# Side-chain swaps in a minibinder against a streptococcal Nudix protein

The target is a Nudix hydrolase domain-containing protein from *Streptococcus*.

Target sequence: MKQDFRTTRGKTTFSLRASALIVRDDKIFLTRDATGKYYTIGGASLVGEKTRETVLRETLEEIGIFIEVEQLAFVVENRFYIDDVFWHNIEFHYLVRPLEEPKLEMMENTKQQVCEWVPIHELNQINLVPEFLQTELAKWSGHIVHIEG

Starting binder sequence: GPMTAEEVRAGTVDLAMIARLVPRVHAEGQRMLERMSRQVQGNAEAGDDPEDVEADREYVRRLRRQVNAAHRKQLRMIPRRAAELEEAARRL

The predicted pose of the binder on its target:
């Protein structure tokens, strides 16, 4: 969709984003890129979309499954530079349950999607985006946590 | 209601939970598609670029196929999981 919740002016980009923290057996399901960097399932919200709907839609698009949204766990203000471009995200991170077994590899238009289950207690040992999950997911106590960045 | 952190990390999903949740999650998917379709139609009526409108329509069609495919998988899995649970409960 062309009209996602993202705006850019000069070298500054703002977005409202949501991610699905797919957890089971004390592991989280992550995607991995060719450089070995790990990512949560998620993306920018569309205008008019609730952030919990963002995670439903992104999970269907990326790995083809339904999930049940259990709880909003983190609200994150994430501000950082990549080169000289300033990124400013407001992020909603939902703990969700997969309602079926997600596949570890998918072929889609000759593009291979690589995914894996990573133990939550090992997240501090991988290159993970967003970075705060390296430490904060294992510490999550059942209540929404605001991370100001 | 809110789950404890331990319950969330365990992520247990059983047949009764799946059967209860599937209709609700499917209905959420359908409401999402309906809203997106109305937004695309409204943009077309407001005079958006026809190429953008068609790209948005294709996106909604693709997402609808994904929603429907995931739902069909879930409907096939419910009877099989029930049979699997009954077989496991049976003792020789």

Every structure and binding outcome here is a computed prediction, not a measurement.

## Trial 1: valine 25 to threonine, histidine 26 to phenylalanine

On the binder's first helix, Val25 rests against target Phe66 and Leu99, while His26 grazes Phe66. Predicted affinity increases sharply, and this design becomes the template, the base for further swaps.

The new residues keep the same contacts, and binder Lys73 loses its salt bridge to target Glu100. These contacts do not explain the gain, and neither swap can be credited alone.

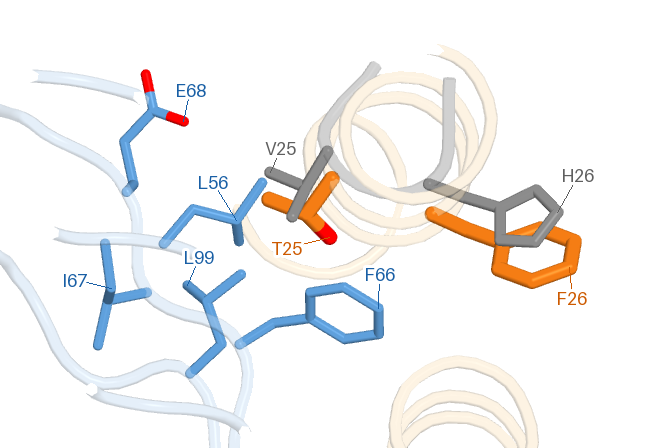
Valine 25 to threonine and histidine 26 to phenylalanine near target Phe66 and Leu99, with old side chains gray, new ones orange and target residues blue. These views use one predicted model apiece and draw its polar contacts as dashes; the text goes by what most predictions agree on, which may be fewer bonds.

## Trial 2: glutamate 28 to alanine

Binder Glu28 lies near another negative charge, target Glu68. Predicted affinity holds steady, so the template stays. Ala28 only brushes target Leu56, and the repulsion it removes was probably minor.

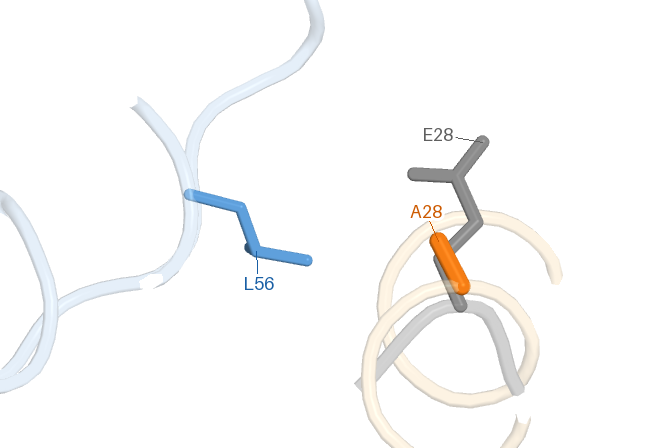
Glutamate 28 to alanine beside target Leu56.

## Trial 3: phenylalanine 26 to leucine

Binder Phe26 makes glancing contact with target Phe66. With leucine, predicted affinity decreases, and the swap is dropped. Leu26 touches Phe66 just as lightly, but binder Thr25 loses target Leu99, suggesting an indirect effect on how the helix sits.

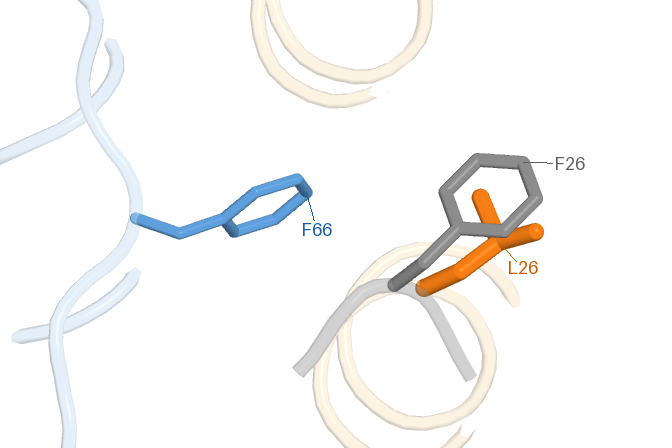
Phenylalanine 26 to leucine beside target Phe66.

## Trial 4: aspartate 52 to phenylalanine, alanine 70 to methionine

On the binder's second helix, Asp52 has no stable partner in this template, and Ala70 lies against target Phe66. The pair decreases predicted affinity steeply and is discarded.

Phe52 skims target Met1, while Met70 reaches target Leu60, Ile65, Phe66 and Glu100. Binder Gln74 loses Phe66. The added bulk may disturb neighboring packing, though either swap could be responsible.

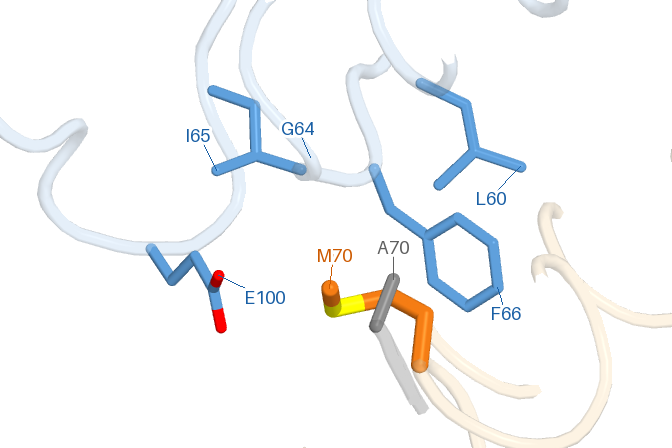
Alanine 70 to methionine among target Leu60, Ile65, Phe66 and Glu100.

## Trial 5: alanine 10 to asparagine

Early in the first helix, binder Ala10 shares a backbone hydrogen bond with target Asp25. A large decrease in predicted affinity follows, so alanine stays. Asn10 keeps that bond, and the cost may instead reflect asparagine's poorer fit in helices.

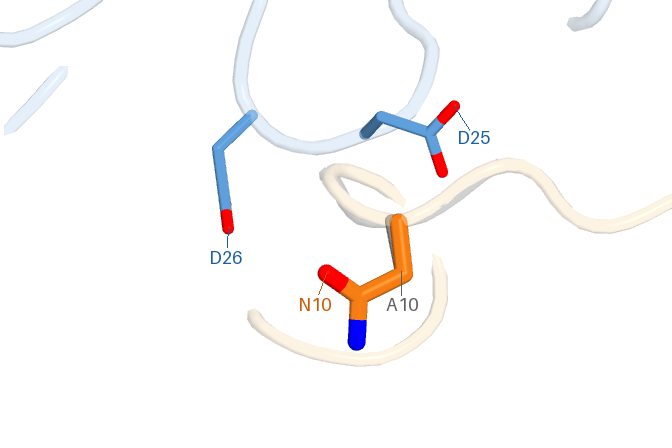
Alanine 10 to asparagine near target Asp25 and Asp26.

## Trial 6: leucine 21 to alanine

Binder Leu21 presses against target Glu68 and Leu99. Predicted affinity increases, and Ala21 joins the template.

Alanine keeps only Leu99, while binder Ala5 and Val8 lose contacts with target Trp140, Ser141 and Leu95. The helix may settle differently, but the contacts offer no clear reason for the gain.

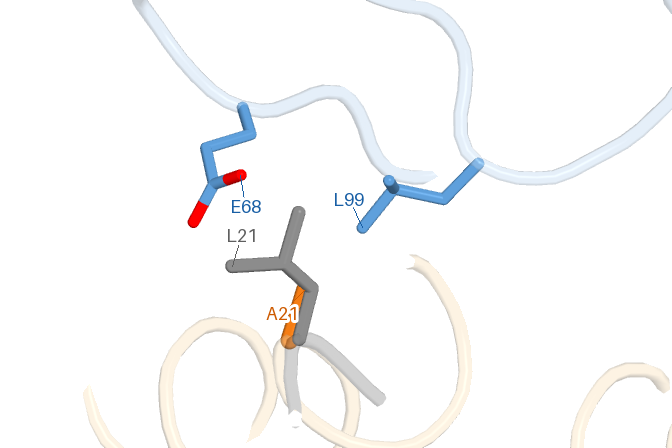
Leucine 21 to alanine beside target Glu68 and Leu99.

## Trial 7: methionine 17 to arginine, valine 22 to serine

Binder Met17 leans on target Arg97, and binder Val22 has no lasting target contact. Together the swaps decrease predicted affinity, and neither is kept.

Arg17 forms salt bridges with target Glu68 and Glu70 but lies against the positive Arg97. Ser22 finds no partner. This trial cannot separate their effects.

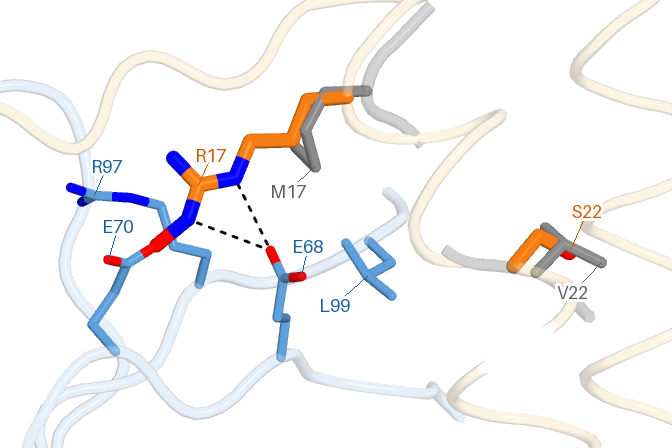
Methionine 17 to arginine and valine 22 to serine, with target Glu68, Glu70 and Arg97.

## Trial 8: valine 22 to serine

Binder Val22, which lacks a steady target partner, now changes alone. Predicted affinity again decreases, so valine remains.

Ser22 scarcely reaches target Leu99. Valine may support the local hydrophobic packing in a way that small, polar serine cannot. This swap could account for the previous loss.

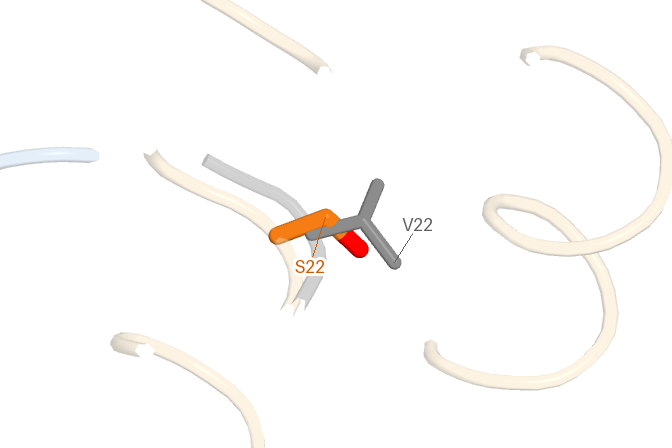
Valine 22 to serine, with no target residue close enough to draw.

## Trial 9: alanine 70 to glutamine

Binder Ala70 sits against target Phe66. Predicted affinity is essentially unchanged, and the template stands.

Gln70 adds packing with target Leu60 and Ile65 and a hydrogen bond to Glu100. Losses nearby may offset these, including the bond from binder Lys73 to the backbone of target Gly64.

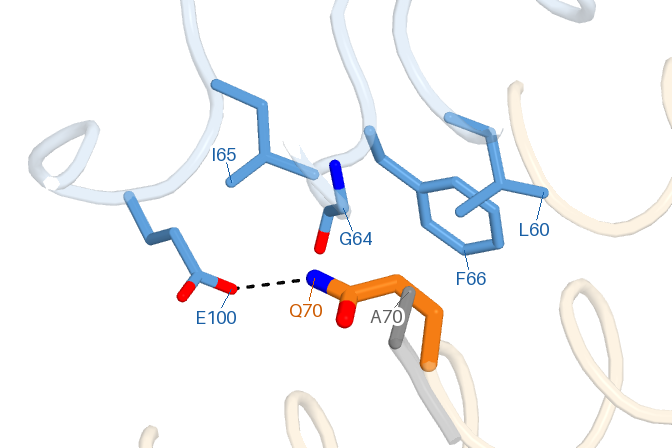
Alanine 70 to glutamine among target Leu60, Ile65, Phe66 and Glu100.

## Trial 10: methionine 17 to arginine

Binder Met17, resting on target Arg97, is swapped by itself. Predicted affinity stays level, and methionine is retained. Arg17 still lies along Arg97, so its long side chain may preserve enough packing to make the like charge tolerable.

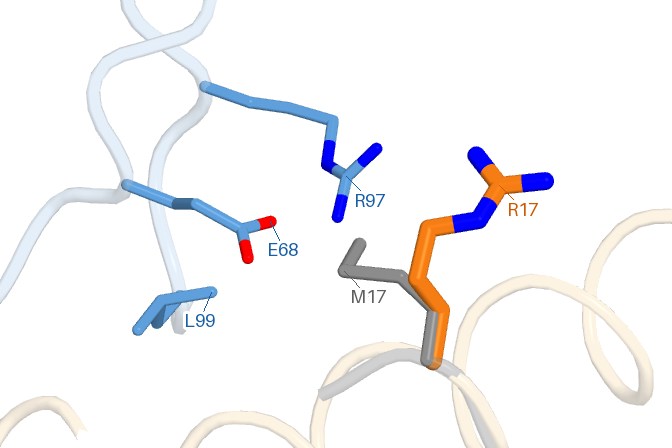
Methionine 17 to arginine near target Glu68, Arg97 and Leu99.

## Trial 11: methionine 17 to arginine, alanine 70 to glutamine

Binder Met17 and Ala70 contact target Arg97 and Phe66, respectively. Combining the swaps leaves predicted affinity about the same, and neither is adopted.

Arg17 forms a salt bridge with target Glu68 and a hydrogen bond to the Pro98 backbone, while Gln70 bonds to target Glu100. Such polar contacts may only repay the cost of displacing water.

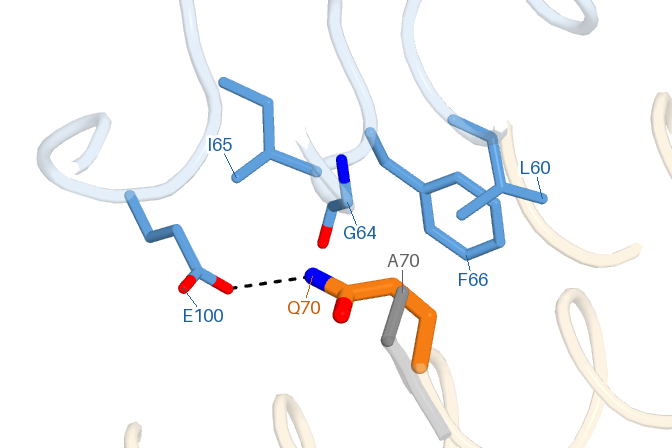
Alanine 70 to glutamine, with target Leu60, Gly64, Phe66 and Glu100.

## Trial 12: glycine 29 to phenylalanine, glutamine 74 to methionine

Binder Gly29 hardly touches target Leu56, while Gln74, on the other binder helix, meets target Phe66. Predicted affinity increases, and both swaps enter the template.

Phe29 spans target Leu56, Arg57, Leu60 and Phe66, and Met74 lies against target Leu99 and Glu100. Covering this largely hydrophobic surface plausibly helps, as may replacing a flexible glycine in a helix. Neither swap is tested alone.

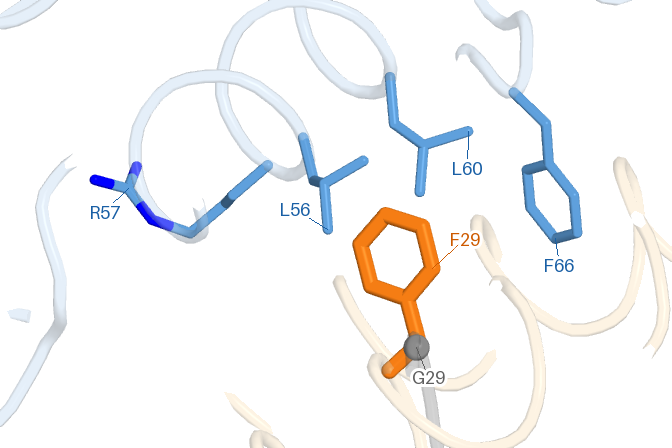
Glycine 29 to phenylalanine among target Leu56, Arg57, Leu60 and Phe66.

## Trial 13: alanine 21 to lysine

Binder Ala21 contacts target Leu99. No real change in predicted affinity results, so alanine stays. Lys21 keeps Leu99 and gains a salt bridge to target Glu68, but binder Arg24 loses its own bridge there. One charge pair apparently replaces another.

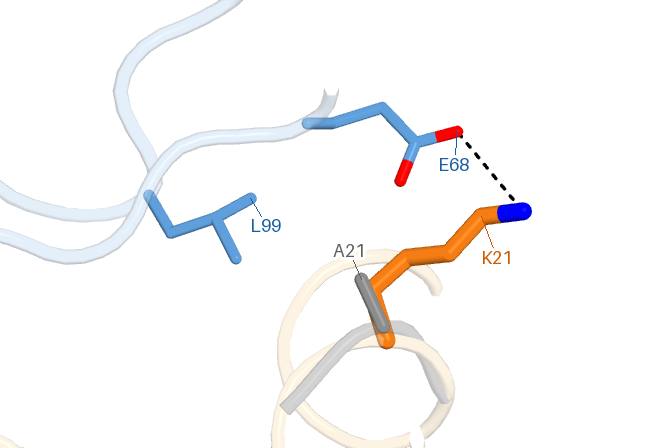
Alanine 21 to lysine beside target Glu68 and Leu99.

## Trial 14: methionine 17 to arginine, methionine 32 to isoleucine

Binder Met17 touches target Arg97, and binder Met32 touches target Glu53. Predicted affinity remains similar, leaving the template as it is. Ile32 preserves the Glu53 contact, and the salt bridge from Arg17 to target Glu68 again seems to add little.

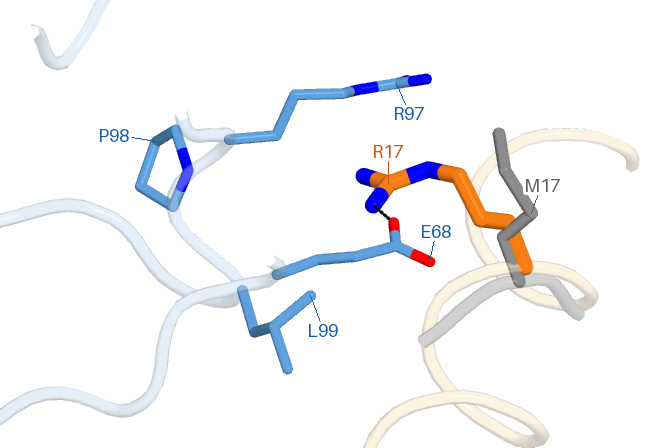
Methionine 17 to arginine, with target Glu68, Arg97 and Pro98.

## Trial 15: valine 22 to tyrosine, histidine 71 to glutamine

In this template, binder Val22 grazes target Phe66 and Leu99, and binder His71 rests on Phe66. Predicted affinity decreases sharply, and both swaps are set aside.

Tyr22 now packs against Phe66, Gln71 barely reaches it, and binder Met74 loses target Leu99. Crowding by tyrosine or the loss of the histidine ring could each be the cause.

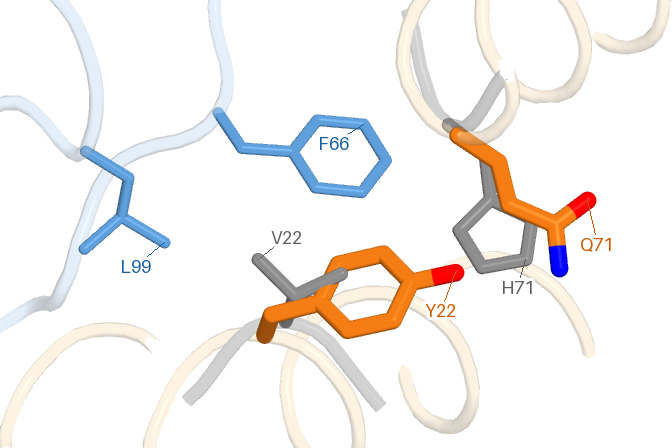
Valine 22 to tyrosine and histidine 71 to glutamine near target Phe66 and Leu99.

## Trial 16: methionine 32 to isoleucine, glutamine 66 to leucine

Binder Met32 and Gln66 lie against target Glu53 and Leu60, respectively. The result is a large decrease in predicted affinity, and the template is kept.

The variant cannot be placed reliably on the target, so its contacts are unknown. Because Ile32 is tolerated in trial 14, Leu66 is the likelier cause, although it is never tested alone.

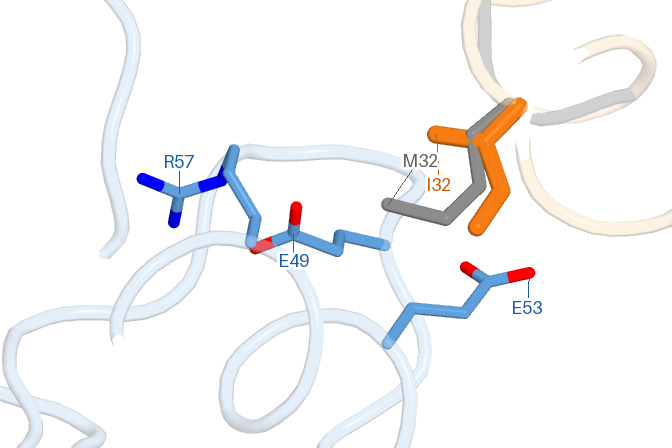
Methionine 32 to isoleucine, overlaid on the template's pose near target Glu49, Glu53 and Arg57.

## Trial 17: phenylalanine 26 to threonine

Binder Phe26 now packs against target Phe66. Predicted affinity hardly moves, and phenylalanine stays.

Thr26 only brushes Phe66, and binder His71 loses its packing there. A ring at position 26 thus seems dispensable in this template, perhaps because binder Phe29 also covers Phe66.

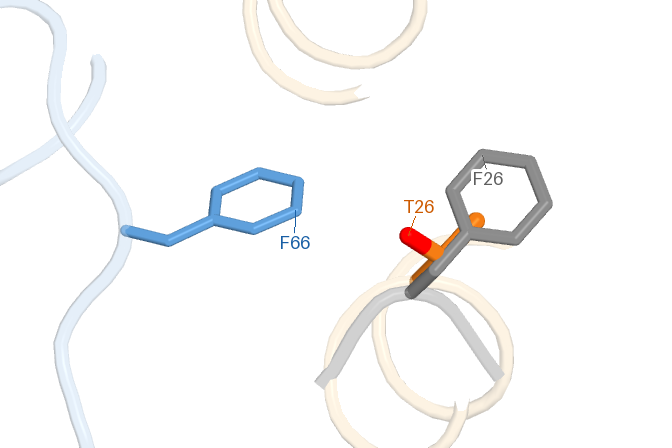
Phenylalanine 26 to threonine beside target Phe66.

## Trial 18: glutamine 41 to glutamate

Binder Gln41, late in the first helix, has no persistent target contact. Predicted affinity is about the same, and the swap is not kept. Glu41 also lacks a partner, which probably explains why its charge matters little.

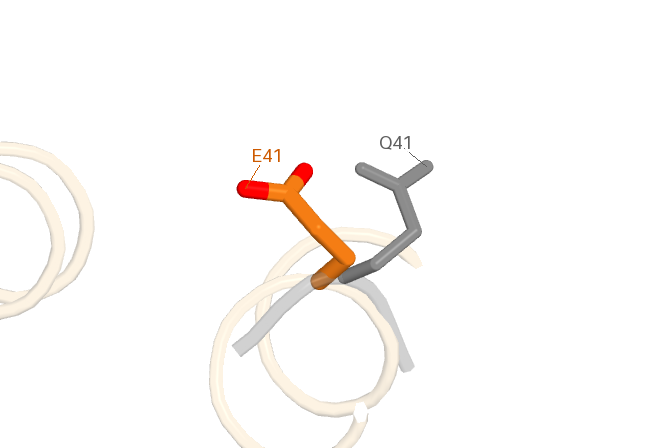
Glutamine 41 to glutamate, with no target residue near enough to show.

## The resulting design

The best design is the template from trial 12, with predicted affinity far above the start. It carries leucine 21 to alanine, valine 25 to threonine, histidine 26 to phenylalanine, glycine 29 to phenylalanine and glutamine 74 to methionine.

Final binder sequence: GPMTAEEVRAGTVDLAMIARAVPRTFAEFQRMLERMSRQVQGNAEAGDDPEDVEADREYVRRLRRQVNAAHRKMLRMIPRRAAELEEAARRL

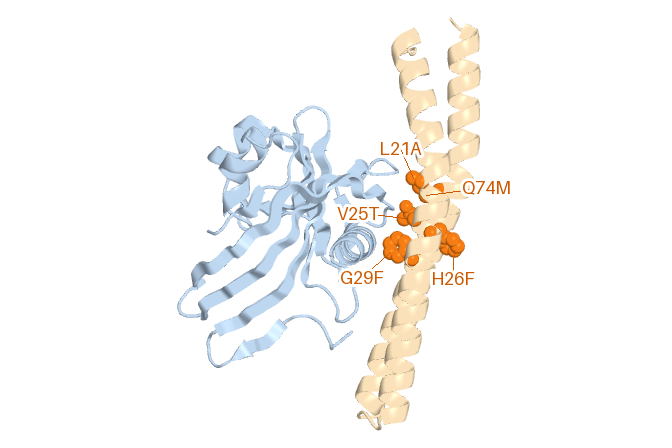
The final complex, with the target pale blue, the binder pale orange and the changed side chains as orange spheres.

## What this target wants from a binder

The predictions favor covering the target's hydrophobic Leu56, Leu60, Phe66 and Leu99. On the binder, they prefer an aromatic ring at 29 together with methionine at 74, threonine at 25 together with phenylalanine at 26, and alanine over leucine at 21. Binder Gln66, Val67, Ala70 and His71 extend this packing.

Complementary charges surround the modelled patch: binder Asp14, Arg24, Glu28, Arg35, Asp52 and Lys73 pair with target Arg97, Glu68, Arg52, Glu53, Lys2 and Glu100, respectively. Binder Tyr59 packs against target Met1 and hydrogen-bonds to Arg57 and Glu61. Extra polar contacts from binder positions 17, 21 and 70 bring no predicted gain.

The predictions disfavor asparagine at binder position 10, serine at 22 and, in an early template, leucine at 26. They also argue against Phe52 with Met70, Tyr22 with Gln71, and Ile32 with Leu66. Overall, they favor filling open hydrophobic surface while keeping the existing packing around target Phe66 and Leu99.